# Substitutions in a minibinder against a Streptomyces anti-sigma factor antagonist

The target is an anti-sigma factor antagonist from Streptomyces.

Target sequence: MTEPEHLLTVTPRQAPAGPFVLEVTGELDHHSARLLSQAVKEAPFDSHGVILDLSGLTYCDSTGITVLLTAHQRSQTAGSPLSLAGVNPDQMRVFQVVGLDQVFTFHATTQEAVSALRR

Starting binder sequence: SPYTRREIMASAADLLLFFARQGDRGWYESLYRHFMSSEDEDLREMARYFRELLEQGASEEELERALDRWIDRRFGQ

The two are predicted to dock like this:
Amino acid sequence: MTEPEHLLTVTPRQAPAGPFVLEVTGELDHHSARLLSQAVKEAPFDSHGVILDLSGLTYCDSTGITVLLTAHQRSQTAGSPLSLAGVNPDQMRVFQVVGLDQVFTFHATTQEAVSALRR
Amino acid sequence: SPYTRREIMASAADLLLFFARQGDRGWYESLYRHFMSSEDEDLREMARYFRELLEQGASEEELERALDRWIDRRFGQ
């Protein structure tokens, strides 16, 4: 059986004197979820907070949502703020239907999320 | 949209199960109200069914199996 192509990239970035940013690009699903899960495990959930930059996210199935919820749990346990940024409108509609807007703080851009956390 | 009805329902069920497993009543109640206010009858029915099972004392494993069967019956093969 041929393995499906990996279509997810997760790139860690550190904002100057600010939160830790994970840039996520591609499809977050049962084939790729481990990439984000590992990056979340390695991220420093400290008082500066964490931002998941989802501006490149094109698809997210239930396995992907579970990884996002795991990041939420870590944020709650560590007392480290977590924000999601840049979700495109079509993806946001799905997230809202399934209830993620009840759980996460969303910002239109990573820059806005950074600004919100520095207050 | 690349999302099927089954995928949307499975994602919603996973959220319910996640917060029920955590014992986090506040997050669960917020999510329940969100689903019950939805125009999507399937989301309302699933949330109502889940709440009935939870109030009857269903275990986490029983809740998961019940939702899997509910989804399969309505959207799966």

All structures and outcomes here are computed rather than measured, and real binding may differ.

## Round 1: Tyr3→Phe and Asp14→His

Binder Tyr3, in a loop, lies against target Tyr59, Cys60, Gln91 and Val94, hydrogen bonding to Gln91 and the Cys60 backbone. Binder Asp14, in helix 1, hydrogen bonds to target Ser62. If both substitutions are made, predicted binding is comparable, and the starting design stays.

Phe3 meets target Cys60, Asp61, Ile65 and Val94, while His14 finds no stable partner. New packing, including binder Ile8 against target Val97, may offset the lost hydrogen bonds.

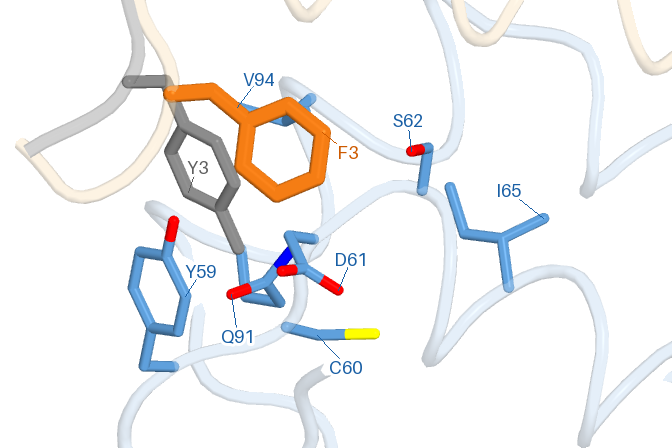
Tyr3→Phe, with the old side chain gray, the new one orange, and target residues including Tyr59, Cys60, Gln91 and Val94 blue. Here and below, any dashes link polar atoms that lie close in one sampled model; the text goes by what most predictions agree on, which may be fewer bonds.

## Round 2: Ser30→Arg and His34→Ala

Both residues, in binder helix 2, hydrogen bond to target Gln102. His34 also bonds to the target's Gln96 backbone and rests against its Gly99 and Gln102. The pair is predicted to be a neutral change and is not kept.

Arg30 reaches the backbone of target Gln102, while Ala34 retains only packing against that residue. A gain at one position could be masking a loss at the other.

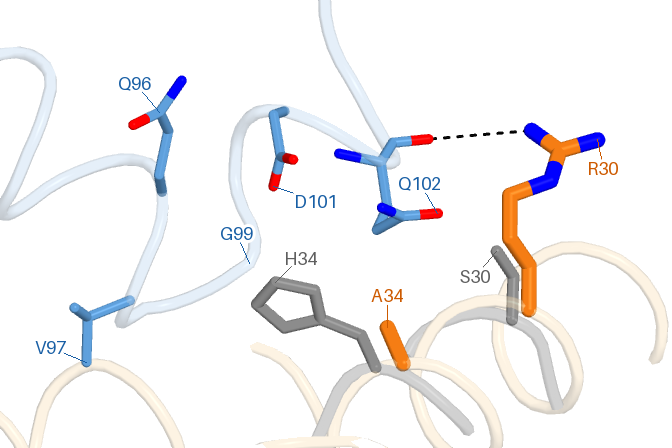
Ser30→Arg and His34→Ala beside target Gln96, Gly99 and Gln102.

## Round 3: Glu7→Pro

Glu7, in binder helix 1, hydrogen bonds to target Tyr59. Predicted engagement by the proline variant wanes sharply, and Glu7 stays.

Pro7 makes no lasting contact, and binder Phe19 parts from target Leu69. Proline lacks the backbone amide hydrogen that helices use, so it may distort this one.

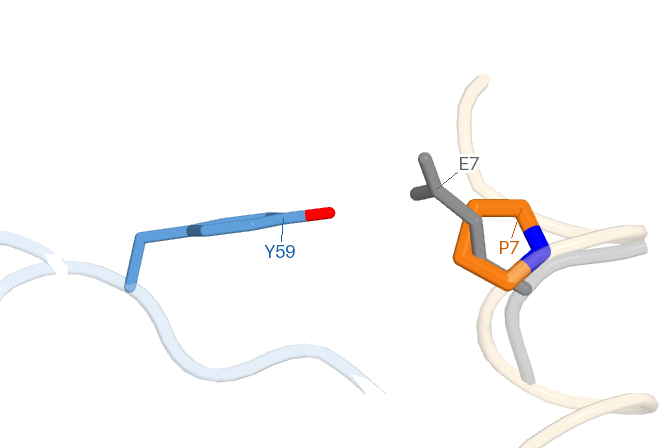
Glu7→Pro beside target Tyr59.

## Round 4: Ile8→Phe

Ile8, in binder helix 1, only grazes target Val97 and Val98. The expectation is that phenylalanine greatly weakens binding, so it is dropped.

The variant cannot be placed reliably on the target. The ring may be too bulky, but there are no dependable contacts to confirm this.

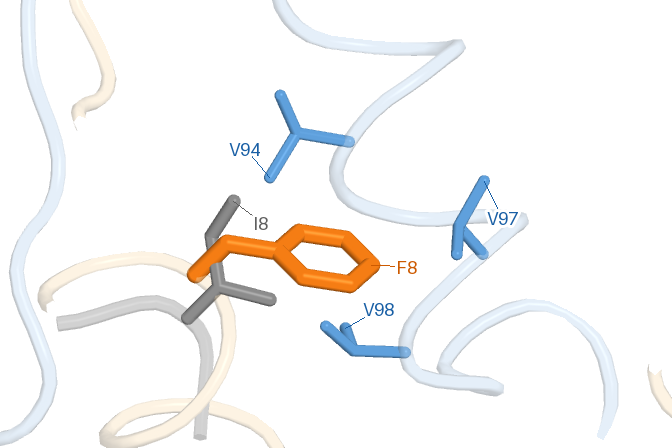
Ile8→Phe with target Val94, Val97 and Val98.

## Round 5: Gln22→Asn

Gln22, in binder helix 1, brushes target Gln73. After the substitution, computed affinity holds, and the starting design remains.

Asn22 hydrogen bonds to target Gln73. Such a bond may add little because both amides can otherwise bond to water.

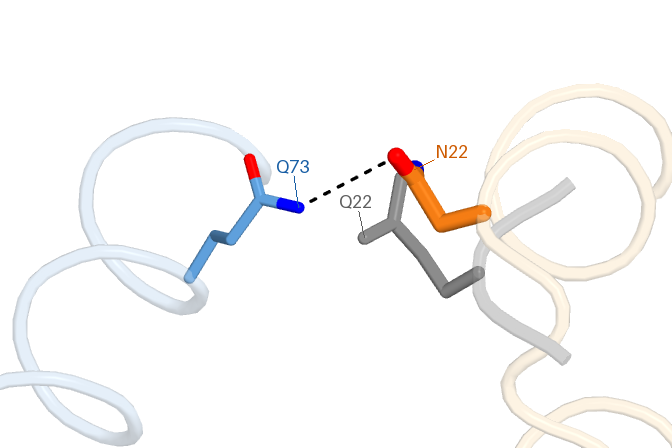
Gln22→Asn beside target Gln73.

## Round 6: Ala12→Gly and Leu43→Val

Ala12, in binder helix 1, skims target Val98, and Leu43, in binder helix 3, skims target Val97. Together the substitutions seem to diminish predicted affinity severely, and neither is kept.

Both light contacts persist, and binder Ile8 gains packing against target Val97, so the contacts do not explain the loss. Glycine and valine favor helices less than the residues they replace and may loosen the fold.

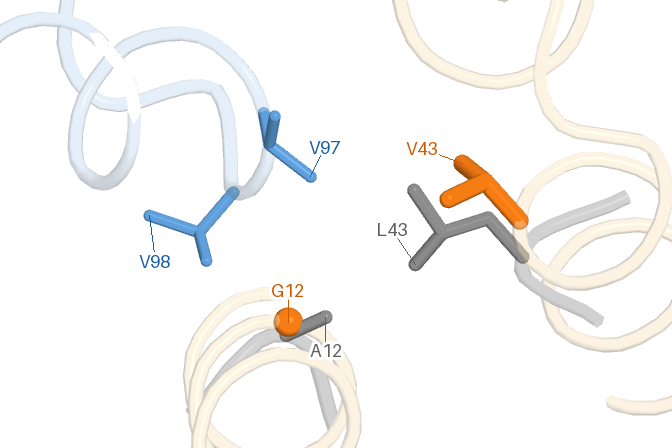
Ala12→Gly and Leu43→Val near target Val97 and Val98.

## Round 7: Phe18→Asn and Gln22→Tyr

In binder helix 1, Phe18 rests on target Leu69 and Gln22 lightly meets target Gln73. If both are replaced, binding is expected to be far poorer, so the pair is discarded.

Asn18 still meets target Leu69, and Tyr22 lies against target Gln73. However, binder Phe19 and Trp27 lose target His72, and binder Ser11 loses target Val98. A small polar amide probably covers leucine poorly, although either substitution could be responsible.

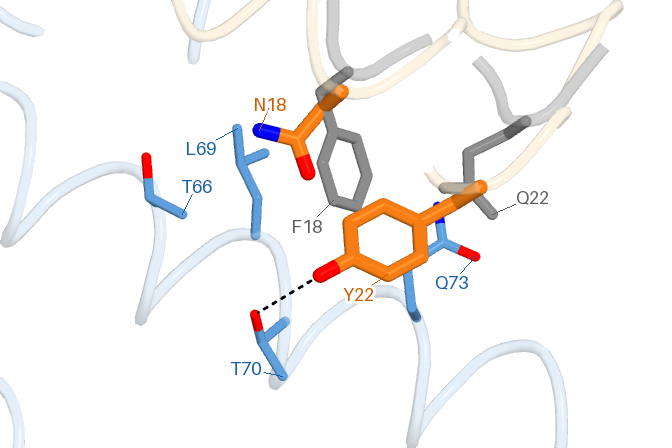
Phe18→Asn and Gln22→Tyr with target Thr66, Leu69, Thr70 and Gln73.

## Round 8: Glu7→Arg and Phe19→Tyr

Binder Glu7 bonds to target Tyr59, while Phe19, farther along the same helix, sits among target Leu69, His72 and Val103. Modelled engagement by the double variant wanes, and it is set aside.

Arg7 keeps the bond and adds packing against target Tyr59, but Tyr19 retains only target Leu69. Binder Trp27 and Ser30 also lose target Gln102. The added hydroxyl may suit this largely nonpolar site poorly, though its effect is not isolated.

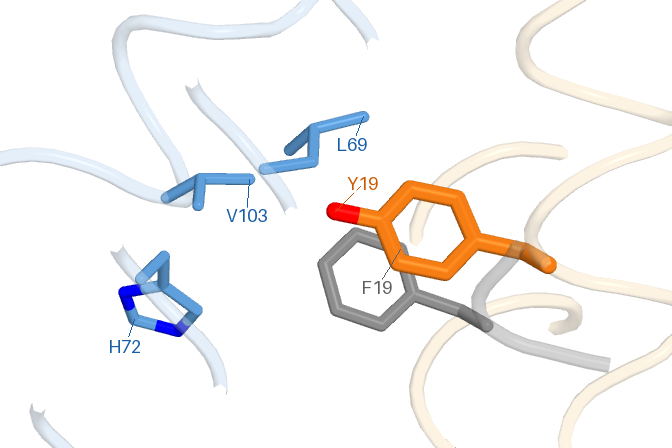
Phe19→Tyr with target Leu69, His72 and Val103.

## Round 9: Phe35→Leu and Leu43→Ala

Phe35, in binder helix 2, presses on target Val98, and binder Leu43 grazes target Val97. The prediction is that the pair weakens binding, so both original residues stay.

Leu35 only skims target Val97 and Val98, and Ala43 has no stable contact. Binder Phe19 loses target His72, and binder Leu31 loses target Gly99. The smaller side chains may leave the region underfilled.

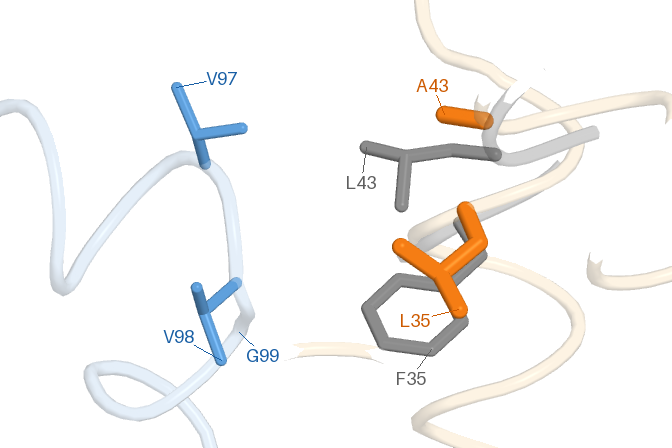
Phe35→Leu and Leu43→Ala near target Val97, Val98 and Gly99.

## Round 10: Glu7→Asp

This substitution shortens the binder's acidic partner for target Tyr59 by one carbon. Predicted affinity holds, and Glu7 is retained.

Asp7 also hydrogen bonds to that tyrosine, suggesting that either length serves.

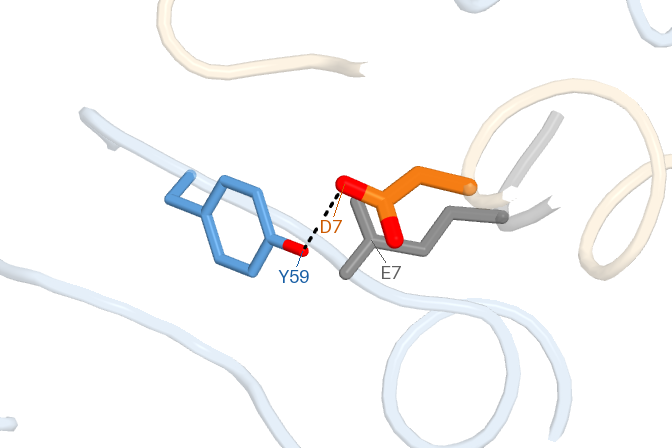
Glu7→Asp beside target Tyr59.

## Round 11: Ile8→Val

Binder Ile8, at the margin of target Val97 and Val98, loses one carbon. This seems to diminish computed affinity and is not carried forward.

Val8 only brushes target Val94, Val97 and Val98, while binder Ser30 and Leu31 lose target Gln102 and Gly99, respectively. With round 4, this suggests a space fitted to isoleucine.

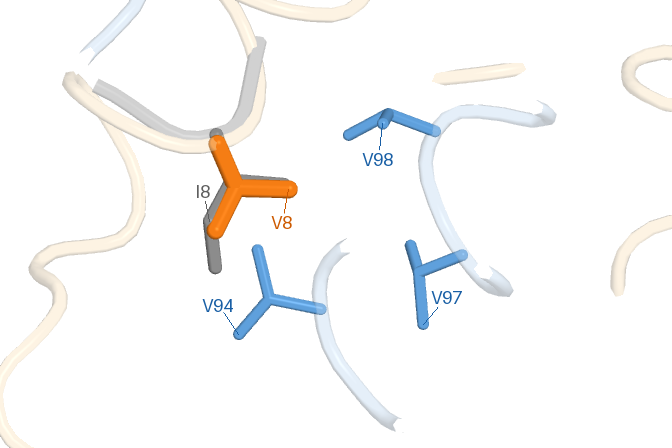
Ile8→Val with target Val94, Val97 and Val98.

## Round 12: Phe18→Ala

Binder Phe18 covers target Leu69. If alanine replaces it, predicted binding is far poorer, so the ring stays.

Ala18 scarcely reaches that leucine, and binder Phe19 and Leu31 lose target His72 and Gly99, respectively. A large nonpolar group here probably helps seat both helices, consistent with round 7.

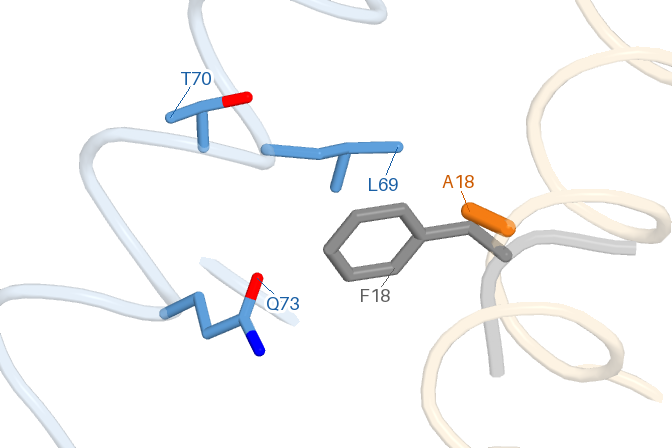
Phe18→Ala with target Leu69, Thr70 and Gln73.

## Round 13: Ser30→Arg

Binder Ser30, which hydrogen bonds to target Gln102, now changes alone. Predicted engagement intensifies, and the variant becomes the best design so far.

Arg30 lies along target Gln102 and bonds to its backbone, and binder Leu31 gains contact with the same residue. Arginine's length probably allows both packing and bonding. Round 2 differs only by His34→Ala, implying that losing the histidine cancels the benefit.

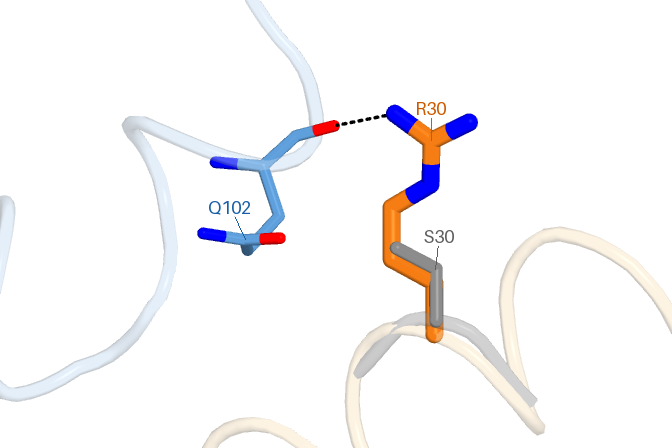
Ser30→Arg beside target Gln102.

## Round 14: Ser11→Leu and Leu15→Val

In helix 1 of the Arg30 binder, Ser11 touches target Ser62 and Val98, and Leu15 touches target Leu69, Gly99 and Leu100. The expectation is that the pair strengthens binding, and both join the best design so far.

Leu11 keeps serine's partners and adds target Asp61, while Val15 rests on target Val98. Binder His34 gains a bond to the target's Gly99 backbone, although target Gln102 loses its backbone bond to binder Arg30 and its contact with binder Leu31. Better nonpolar coverage of target Val98 may explain the gain, but neither substitution can be credited alone.

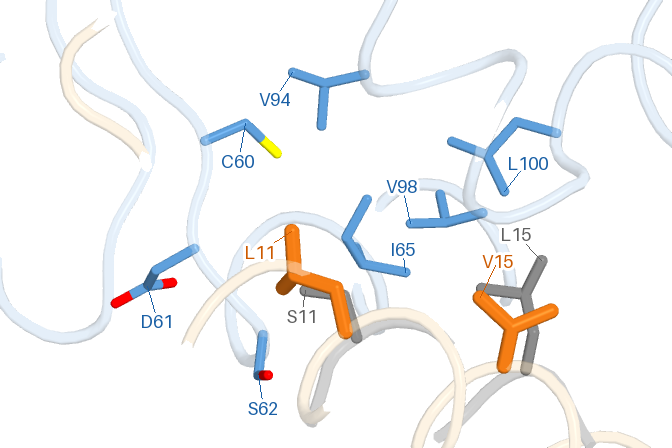
Ser11→Leu and Leu15→Val with target Asp61, Ser62, Val98 and Leu100.

## Round 15: Asp14→Gln and Phe35→Tyr

Binder Asp14 hydrogen bonds to target Ser62, and binder Phe35 lies against target Val98. With both substitutions, computed affinity holds level with the best design so far, and neither is adopted.

Gln14 trades its bond for packing, while Tyr35 keeps target Val98 and bonds to its backbone. Binder Ile8 and Val15 gain nonpolar contacts, but binder Arg30 loses packing on target Gln102, and binder His34 its bond to target Gly99. These changes plausibly cancel.

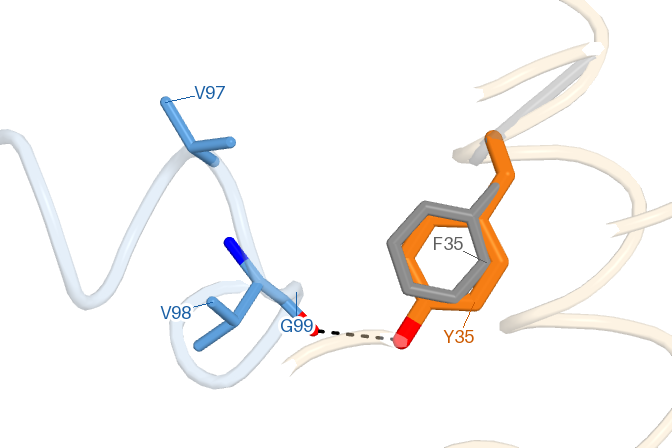
Phe35→Tyr with target Val97, Val98 and Gly99.

## Round 16: Leu63→Arg

Leu63, in binder helix 4, has no stable contact with the target. Arginine seems to leave predicted affinity intact and is not kept.

Arg63 also finds no target partner, probably because it lies too far from the interface.

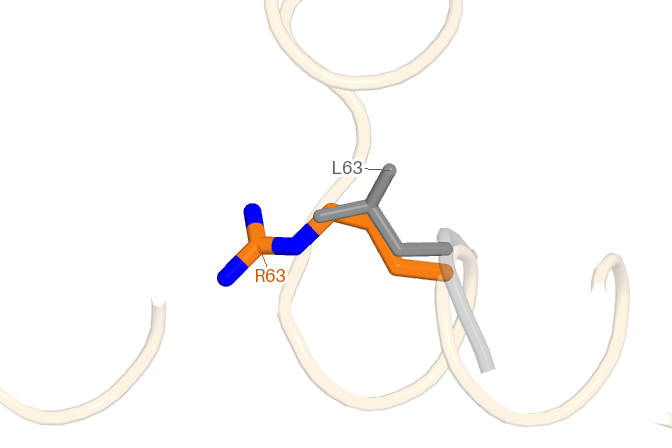
Leu63→Arg, with no target residue near enough to be drawn.

## The resulting design

The best design overall carries Ser11→Leu, Leu15→Val and Ser30→Arg. It is predicted to bind far better than the starting design, with a confidently modelled interface.

Final binder sequence: SPYTRREIMALAADVLLFFARQGDRGWYERLYRHFMSSEDEDLREMARYFRELLEQGASEEELERALDRWIDRRFGQ

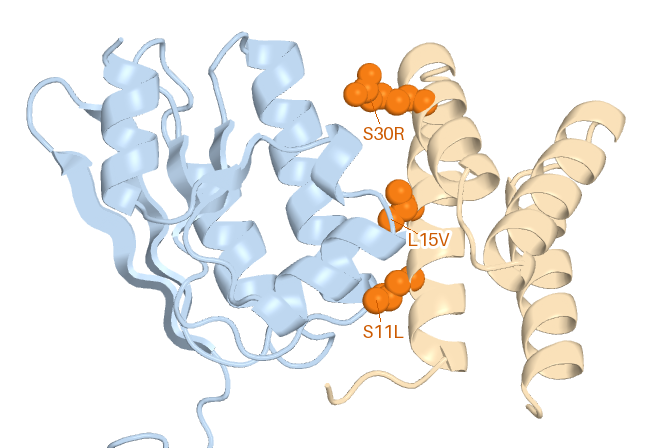
The final complex, with the target pale blue, the binder pale orange and the substituted side chains as orange spheres.

## What this target wants from a binder

The predictions favor nonpolar coverage of two target patches. Binder Leu11, Ala12, Val15 and Phe35 surround target Val98, with binder Ile8 against nearby target Val94. The binder's aromatic Phe18, Phe19 and Trp27 together cover target Leu69, His72 and Val103.

Around these patches, the predictions favor a long arginine at binder position 30 for target Gln102, together with histidine at 34 for the target backbone at Gln96, Val97 and Gly99. Binder Pro2 and Tyr3 cover target Tyr59. The hydrogen bonds from binder positions 3, 14 and 22 appear more negotiable, and position 7 accepts either acid.

Binder substitutions predicted to weaken binding are proline at 7, phenylalanine or valine at 8, and alanine at 18. The predictions also disfavor Gly12 with Val43, Asn18 with Tyr22, Arg7 with Tyr19, and Leu35 with Ala43, though these are judged only as pairs.